The starting design is a 117-residue nanobody directed at a bacterial plasmid stabilization protein.

Target sequence: MARIYWTSEASGQLAELDGRSQQAIRRRVDILADSPYAGVALKRDWEGFRKLSAAPLPWVIIYTVRDPETVIIGYLRHARSRWESR

Starting nanobody: QVQLVESGGGLVQAGGSLRLSCAASGIIIKSYFMAWYRQDPGKQRALVARIISPDYNIYDDSVKGRFTISRDNAKNTVHLQMNSLKPEDTAVYYCNAFNPSSEKSYWGQGTQVTVSS

Structure prediction before any mutation:
């Protein structure tokens, strides 16, 4: 099983969400302990990062696999953030 | 416009040190995952070091203990301190800024590091 490390950035983002969203995201992240590569690999300029949807919630988990036994949760992104971050 | 400008590369003897710098403009690096990559001729770029957050850095196994990535948010710069250099460290080194919110990434032009035996 891979260990899951939460960066201070990702932890802070999680803590700002309501309790239901926090629980759902934690449950989704826990899948990565057994399946580190379950998320979709980002390509080109985002090499080394993967994204995992927390559907049906509108959240995306941005993470990287340092090695097969270590997963780093780097950022939580709202599914519509591309519209808002413009 | 966003620019990343690397500097500090050059020719150095094995066992020596270099300090690479990446000056950023058009972005605030605090909001980005900053990294250094290297590229050998005919190969894909490979991660050397990445800052994910103030409390977490990732290093390729070949450079652990010898290279240190750091950033100065006030100066909007990222550094790679390269100690105990070996000939196999010879490559073009690139600064990378990845915005996890927008999924946009920016690259510098690269700086050559050559380590002679």

Residues are numbered sequentially along each chain, not by an antibody scheme. The nanobody's CDR3 lies against the target loop carrying Asp45 and Trp46, with support from framework residues Tyr37 and Trp107. CDR1 and CDR2 cover the target's Phe49 and strand residues such as Arg66 and Ile72. All structures and binding changes here are computed, with nothing measured at the bench.

## Mutant 1: F33E

Phe33 in CDR1 rests against the target's Phe49 and Gly74. What happens if it becomes an acid?

Prediction: The modelled interface holds about level, so the starting design remains the lead. Glu33 still touches Phe49 and hydrogen-bonds to the target's Tyr75, but the nanobody sits differently, so this says little about what the original pose tolerates.

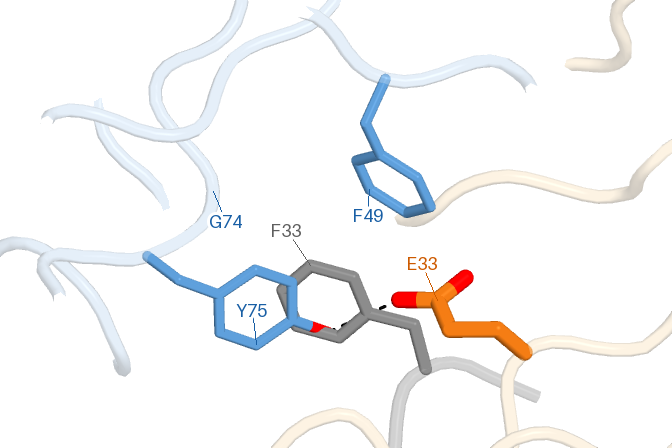
F33E beside target Phe49, Gly74 and Tyr75, with the old side chain gray, the new one orange and the target's residues blue. Only one of the repeated predictions is pictured each time, with dashes for its possible hydrogen bonds; the description keeps to bonds found in a majority of the models.

## Mutant 2: D55L

Asp55 in CDR2 hydrogen-bonds to the target's Ser8. How does leucine fare there?

Prediction: The modelled interface deteriorates, and no reliable pose emerges. Leucine's side chain cannot hydrogen-bond, which may matter in this arrangement.

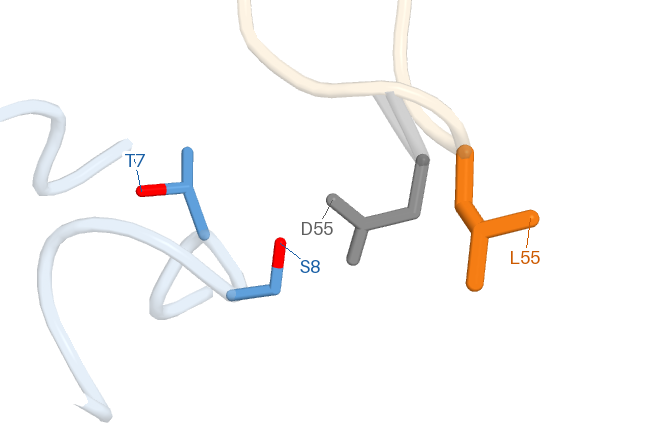
D55L overlaid on the lead's pose, near target Thr7 and Ser8.

## Mutant 3: Y56H/S105P

Tyr56 in CDR2 hydrogen-bonds to the target's Arg66 and leans on Ile72, while Ser105 in CDR3 bonds to the backbone of target Asp45. What do histidine and proline do in their places?

Prediction: Together they make the modelled interface deteriorate, leaving the placement uncertain. Histidine offers a smaller ring and proline lacks a hydrogen-bond donor, so either could be responsible.

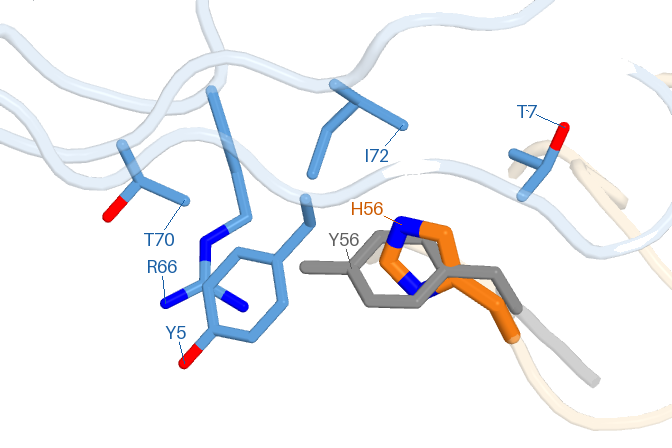
Y56H overlaid on the lead's pose, near target Tyr5, Arg66 and Ile72.

## Mutant 4: E103G/K104A

In CDR3, Glu103 contacts the target's Trp46 and forms salt bridges with its Lys51 and Arg77. Neighbouring Lys104 has no lasting partner. What if both are trimmed?

Prediction: The modelled interface deteriorates, with no dependable pose. The missing salt bridges are one possible cause, but the substitutions cannot be judged separately.

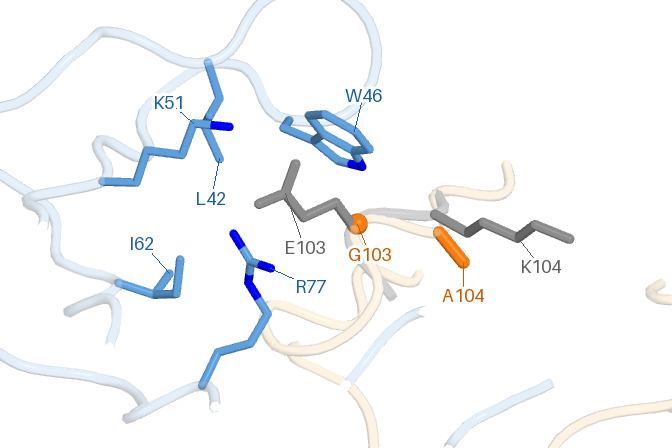
E103G/K104A overlaid on the lead's pose, near target Trp46, Lys51 and Arg77.

## Mutant 5: F98L

Phe98 in CDR3 sits against the target's hydrophobic Leu42, Trp46 and Phe49. How does a smaller nonpolar side chain compare?

Prediction: The modelled interface improves greatly, and this mutant becomes the current lead. Leu98 touches target Asp45, Trp46 and Phe49, and the pose shifts. The nanobody's Tyr37 and Arg50 gain hydrogen bonds to the Asp45 backbone, and its Ile52 meets target Thr64. Binder Asp55 lets go of Ser8, and Glu103 of Lys51. Less bulk probably lets the nanobody settle more snugly against the target loop.

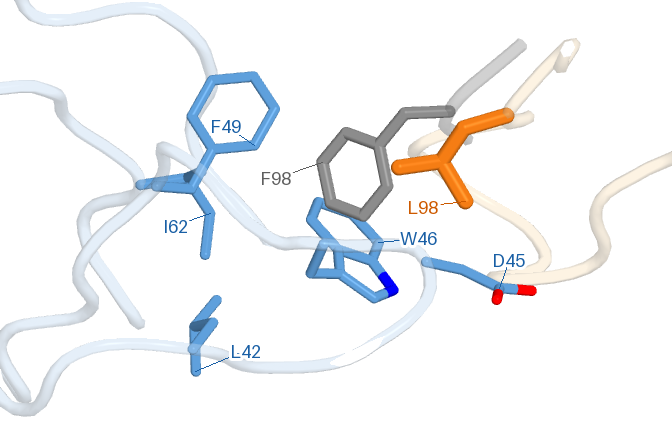
F98L among target Leu42, Asp45, Trp46 and Phe49.

## Mutant 6: S102P/S105H

In CDR3, Ser102 grazes the target's Arg80, and Ser105 now hydrogen-bonds to target Asp45. What follows from swapping both serines?

Prediction: The modelled interface deteriorates sharply, and the pose becomes uncertain. Proline may constrain the loop, or histidine may crowd Asp45.

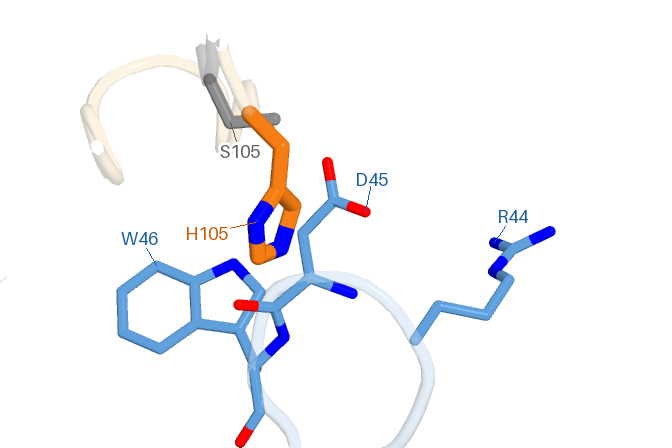
S105H overlaid on the lead's pose, near target Arg44, Asp45 and Trp46.

## Mutant 7: E103G

The nanobody's Glu103 still lies against target Arg77 in a salt bridge. What does glycine alone do here?

Prediction: The modelled interface improves, making this the current lead. Gly103 only brushes the target's Trp46 and Trp83, and binder Leu98 loses touch with Asp45. The contacts do not explain the gain, though glycine may ease the loop's turn. Mutant 4 also had this substitution, but alongside K104A and with Phe98 still present.

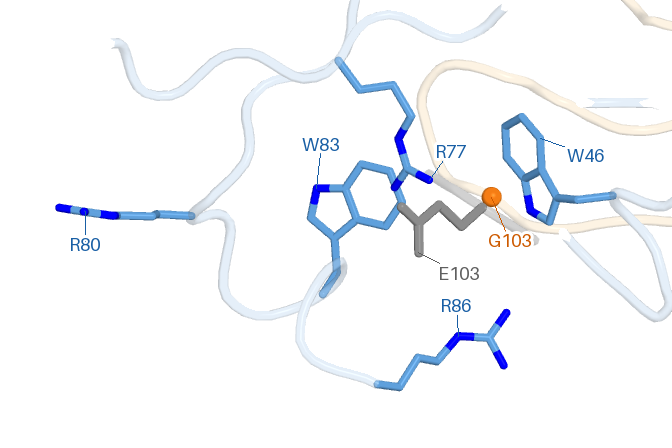
E103G near target Trp46, Arg77 and Trp83.

## Mutant 8: S102T

The nanobody's Ser102 now just reaches target Trp83. Does an added methyl group matter?

Prediction: The modelled interface is essentially unchanged, and the lead stays. Thr102 makes the same glancing contact.

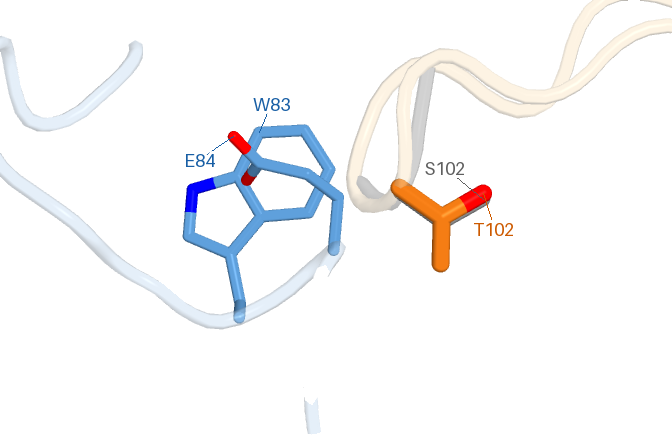
S102T near target Trp83 and Glu84.

## Mutant 9: L98F/S102Y

In CDR3, Leu98 rests on the target's Trp46, and Ser102 skims its Trp83. What if both become aromatic?

Prediction: A steep deterioration follows, with no trustworthy pose for the modelled interface. Restoring Phe98 plausibly undoes the gain of mutant 5, although Tyr102 may contribute.

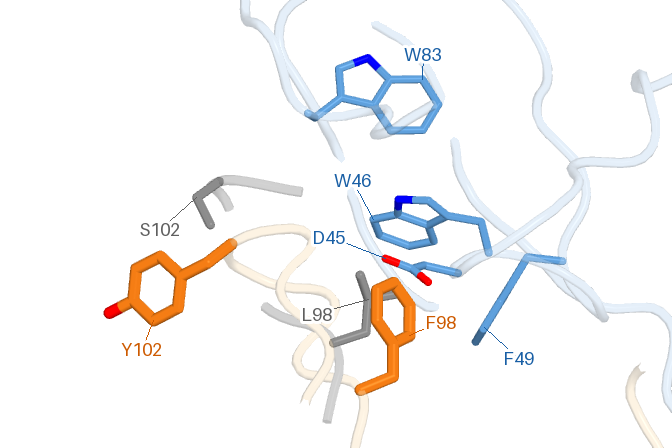
L98F/S102Y with target Asp45, Trp46, Phe49 and Trp83.

## Mutant 10: Y56F/S101A

The nanobody's Tyr56 now lies on target Tyr5 and Ile72, while Ser101 in CDR3 lightly touches target Tyr75, Arg77 and Trp83. What comes of removing a hydroxyl from each?

Prediction: The modelled interface improves, and both substitutions join the current lead. Phe56 nestles against Tyr5, Arg66 and Ile72, and the Ala101 backbone hydrogen-bonds to Arg77. Neither hydroxyl had a steady hydrogen bond to the target, so losing them may allow a closer fit. Which substitution matters more is unresolved.

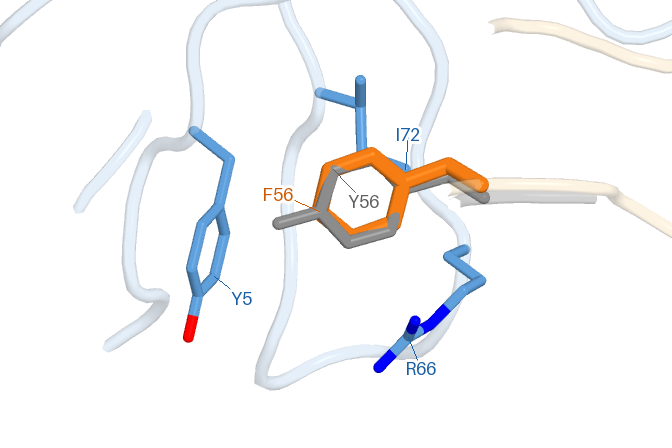
Y56F against target Tyr5, Arg66 and Ile72.

## Mutant 11: I58L

Ile58 in CDR2 contacts the target's Gly48 and Arg66. Does moving its branch point make a difference?

Prediction: The modelled interface barely changes, so Ile58 stays. Leu58 keeps only the Gly48 contact, suggesting that touching Arg66 from here is dispensable.

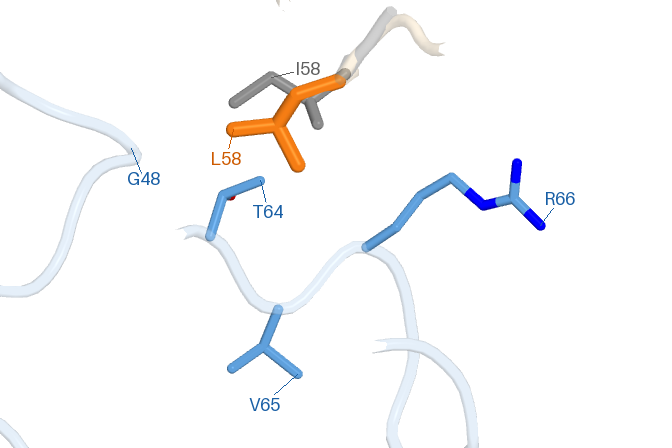
I58L near target Gly48 and Arg66.

## Mutant 12: F33Y/G103E

The nanobody's Phe33 lies on target Phe49 and Tyr75, and its Gly103 grazes target Trp46 and Arg77. How do tyrosine and a restored glutamate fare?

Prediction: The modelled interface deteriorates. Tyr33 keeps Phe49 and bonds to the target's Gly74 backbone, while Glu103 touches Trp46 and Trp83 and regains its salt bridge to Arg77. Extra contacts need not mean a better fit. The result agrees with mutant 7's preference for glycine, though Tyr33 may share the cost.

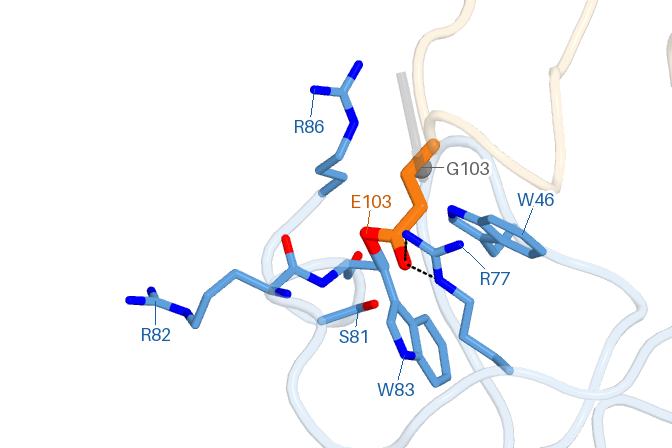
G103E near target Trp46, Arg77 and Trp83.

## Mutant 13: P54A

Pro54 in CDR2 makes no consistent contact with the target. What does alanine change?

Prediction: The modelled interface stays much the same, and the lead is kept. Ala54 is equally uninvolved, and the loop seems not to need proline's rigidity.

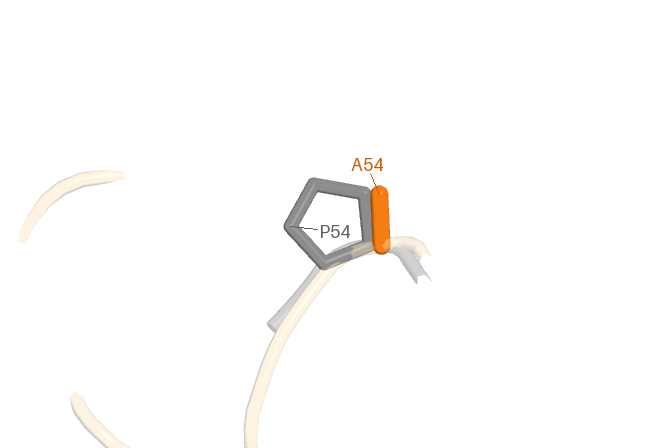
P54A, with no target residue near enough to draw.

## Mutant 14: F56L

The nanobody's Phe56 spans target Tyr5, Arg66 and Ile72. What happens with leucine there?

Prediction: This time the modelled interface deteriorates. Leu56 reaches only Ile72, so this patch probably needs the breadth of a flat ring as well as hydrophobicity.

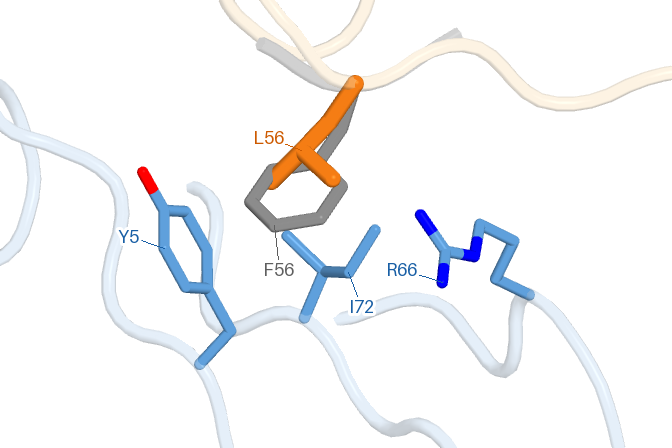
F56L beside target Tyr5, Arg66 and Ile72.

## Mutant 15: F56Y/S105R

Binder Phe56 covers that same patch, and binder Ser105 hydrogen-bonds to target Asp45. What do tyrosine and arginine bring?

Prediction: The modelled interface deteriorates severely. Arg105 forms a salt bridge with Asp45, but Tyr56 misses Tyr5. The nanobody's Tyr37 also loses contact with target Glu47, and its Pro100 loses a backbone hydrogen bond to target Arg77. The long arginine may disturb the seating, though its effect is not isolated.

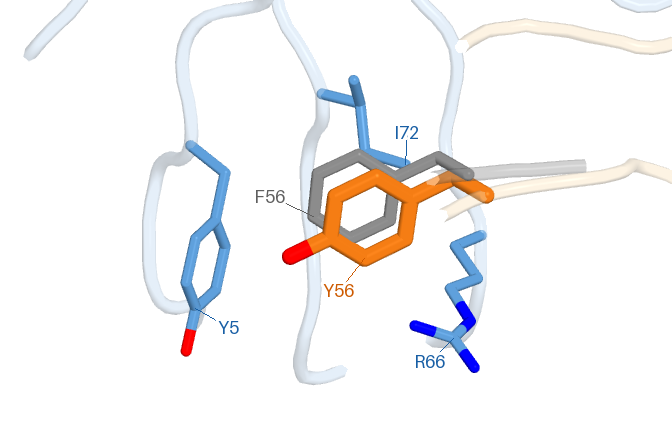
F56Y beside target Tyr5, Arg66 and Ile72.

## Mutant 16: N57S

Asn57 in CDR2 only brushes the target's Arg66. How does serine compare?

Prediction: Little changes in the modelled interface, and Asn57 is retained. Ser57 is just as peripheral.

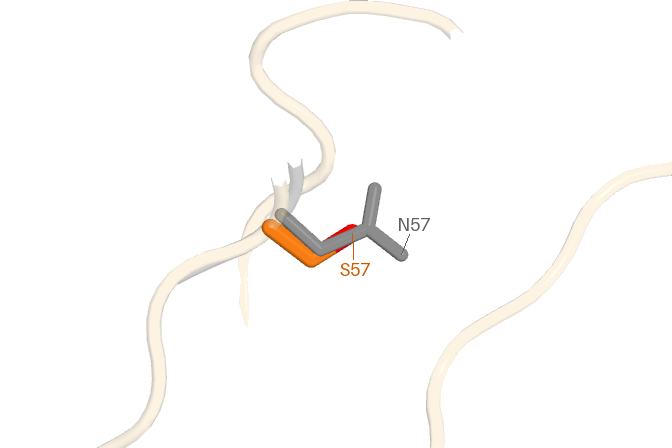
N57S, with no target residue near enough to draw.

## Mutant 17: L98K

The nanobody's Leu98 sits on target Trp46, with the acidic Asp45 close by. What does a positive charge do here?

Prediction: The modelled interface deteriorates drastically, and no convincing pose remains. Burying a charge beside the target's aromatic residues likely costs more than Asp45 can repay.

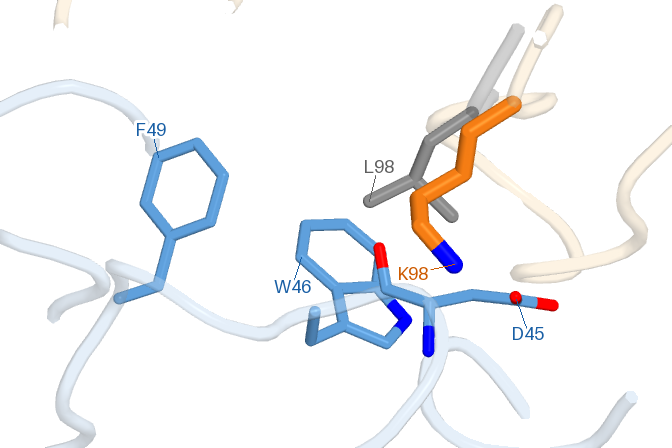
L98K near target Asp45, Trp46 and Phe49.

## What the target wants

The best design is mutant 10, which carries Y56F/F98L/S101A/E103G. Its modelled interface is confidently predicted and far better than the starting one.

Final nanobody: QVQLVESGGGLVQAGGSLRLSCAASGIIIKSYFMAWYRQDPGKQRALVARIISPDFNIYDDSVKGRFTISRDNAKNTVHLQMNSLKPEDTAVYYCNALNPASGKSYWGQGTQVTVSS

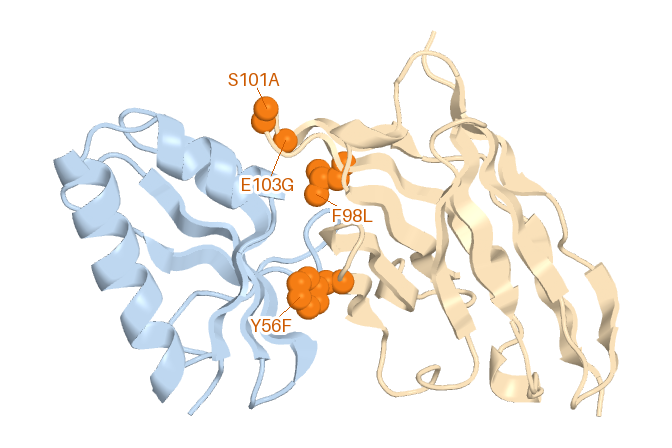
The final complex, with the target pale blue, the nanobody pale orange and the side chains that differ from the start as orange spheres.

The predictions favor a close fit to the target loop from Arg44 to Phe49. The nanobody's Tyr37 and Arg50 hydrogen-bond to that loop's backbone, its Phe33 and Ile52 cover Phe49, and its Ser105 and Trp107 meet Asp45. Binder position 98, against Trp46, matters most clearly: leucine is favored over bulkier phenylalanine or charged lysine.

On the target's strands, the patch of Tyr5, Arg66 and Ile72 favors an aromatic ring at binder position 56, with phenylalanine in the best design. Near target Arg77, the predictions favor a compact CDR3, with backbone hydrogen bonds from Pro100 and Ala101 and glycine at 103. Binder positions 54, 57, 58 and 102 tolerate the mild substitutions tried.

The predictions discourage adding side chains just to make salt bridges, since the mutants that gained one at binder position 103 or 105 fared worse. Replacing Ser105, or putting proline or tyrosine at 102, also looks risky, although these were only tried in pairs.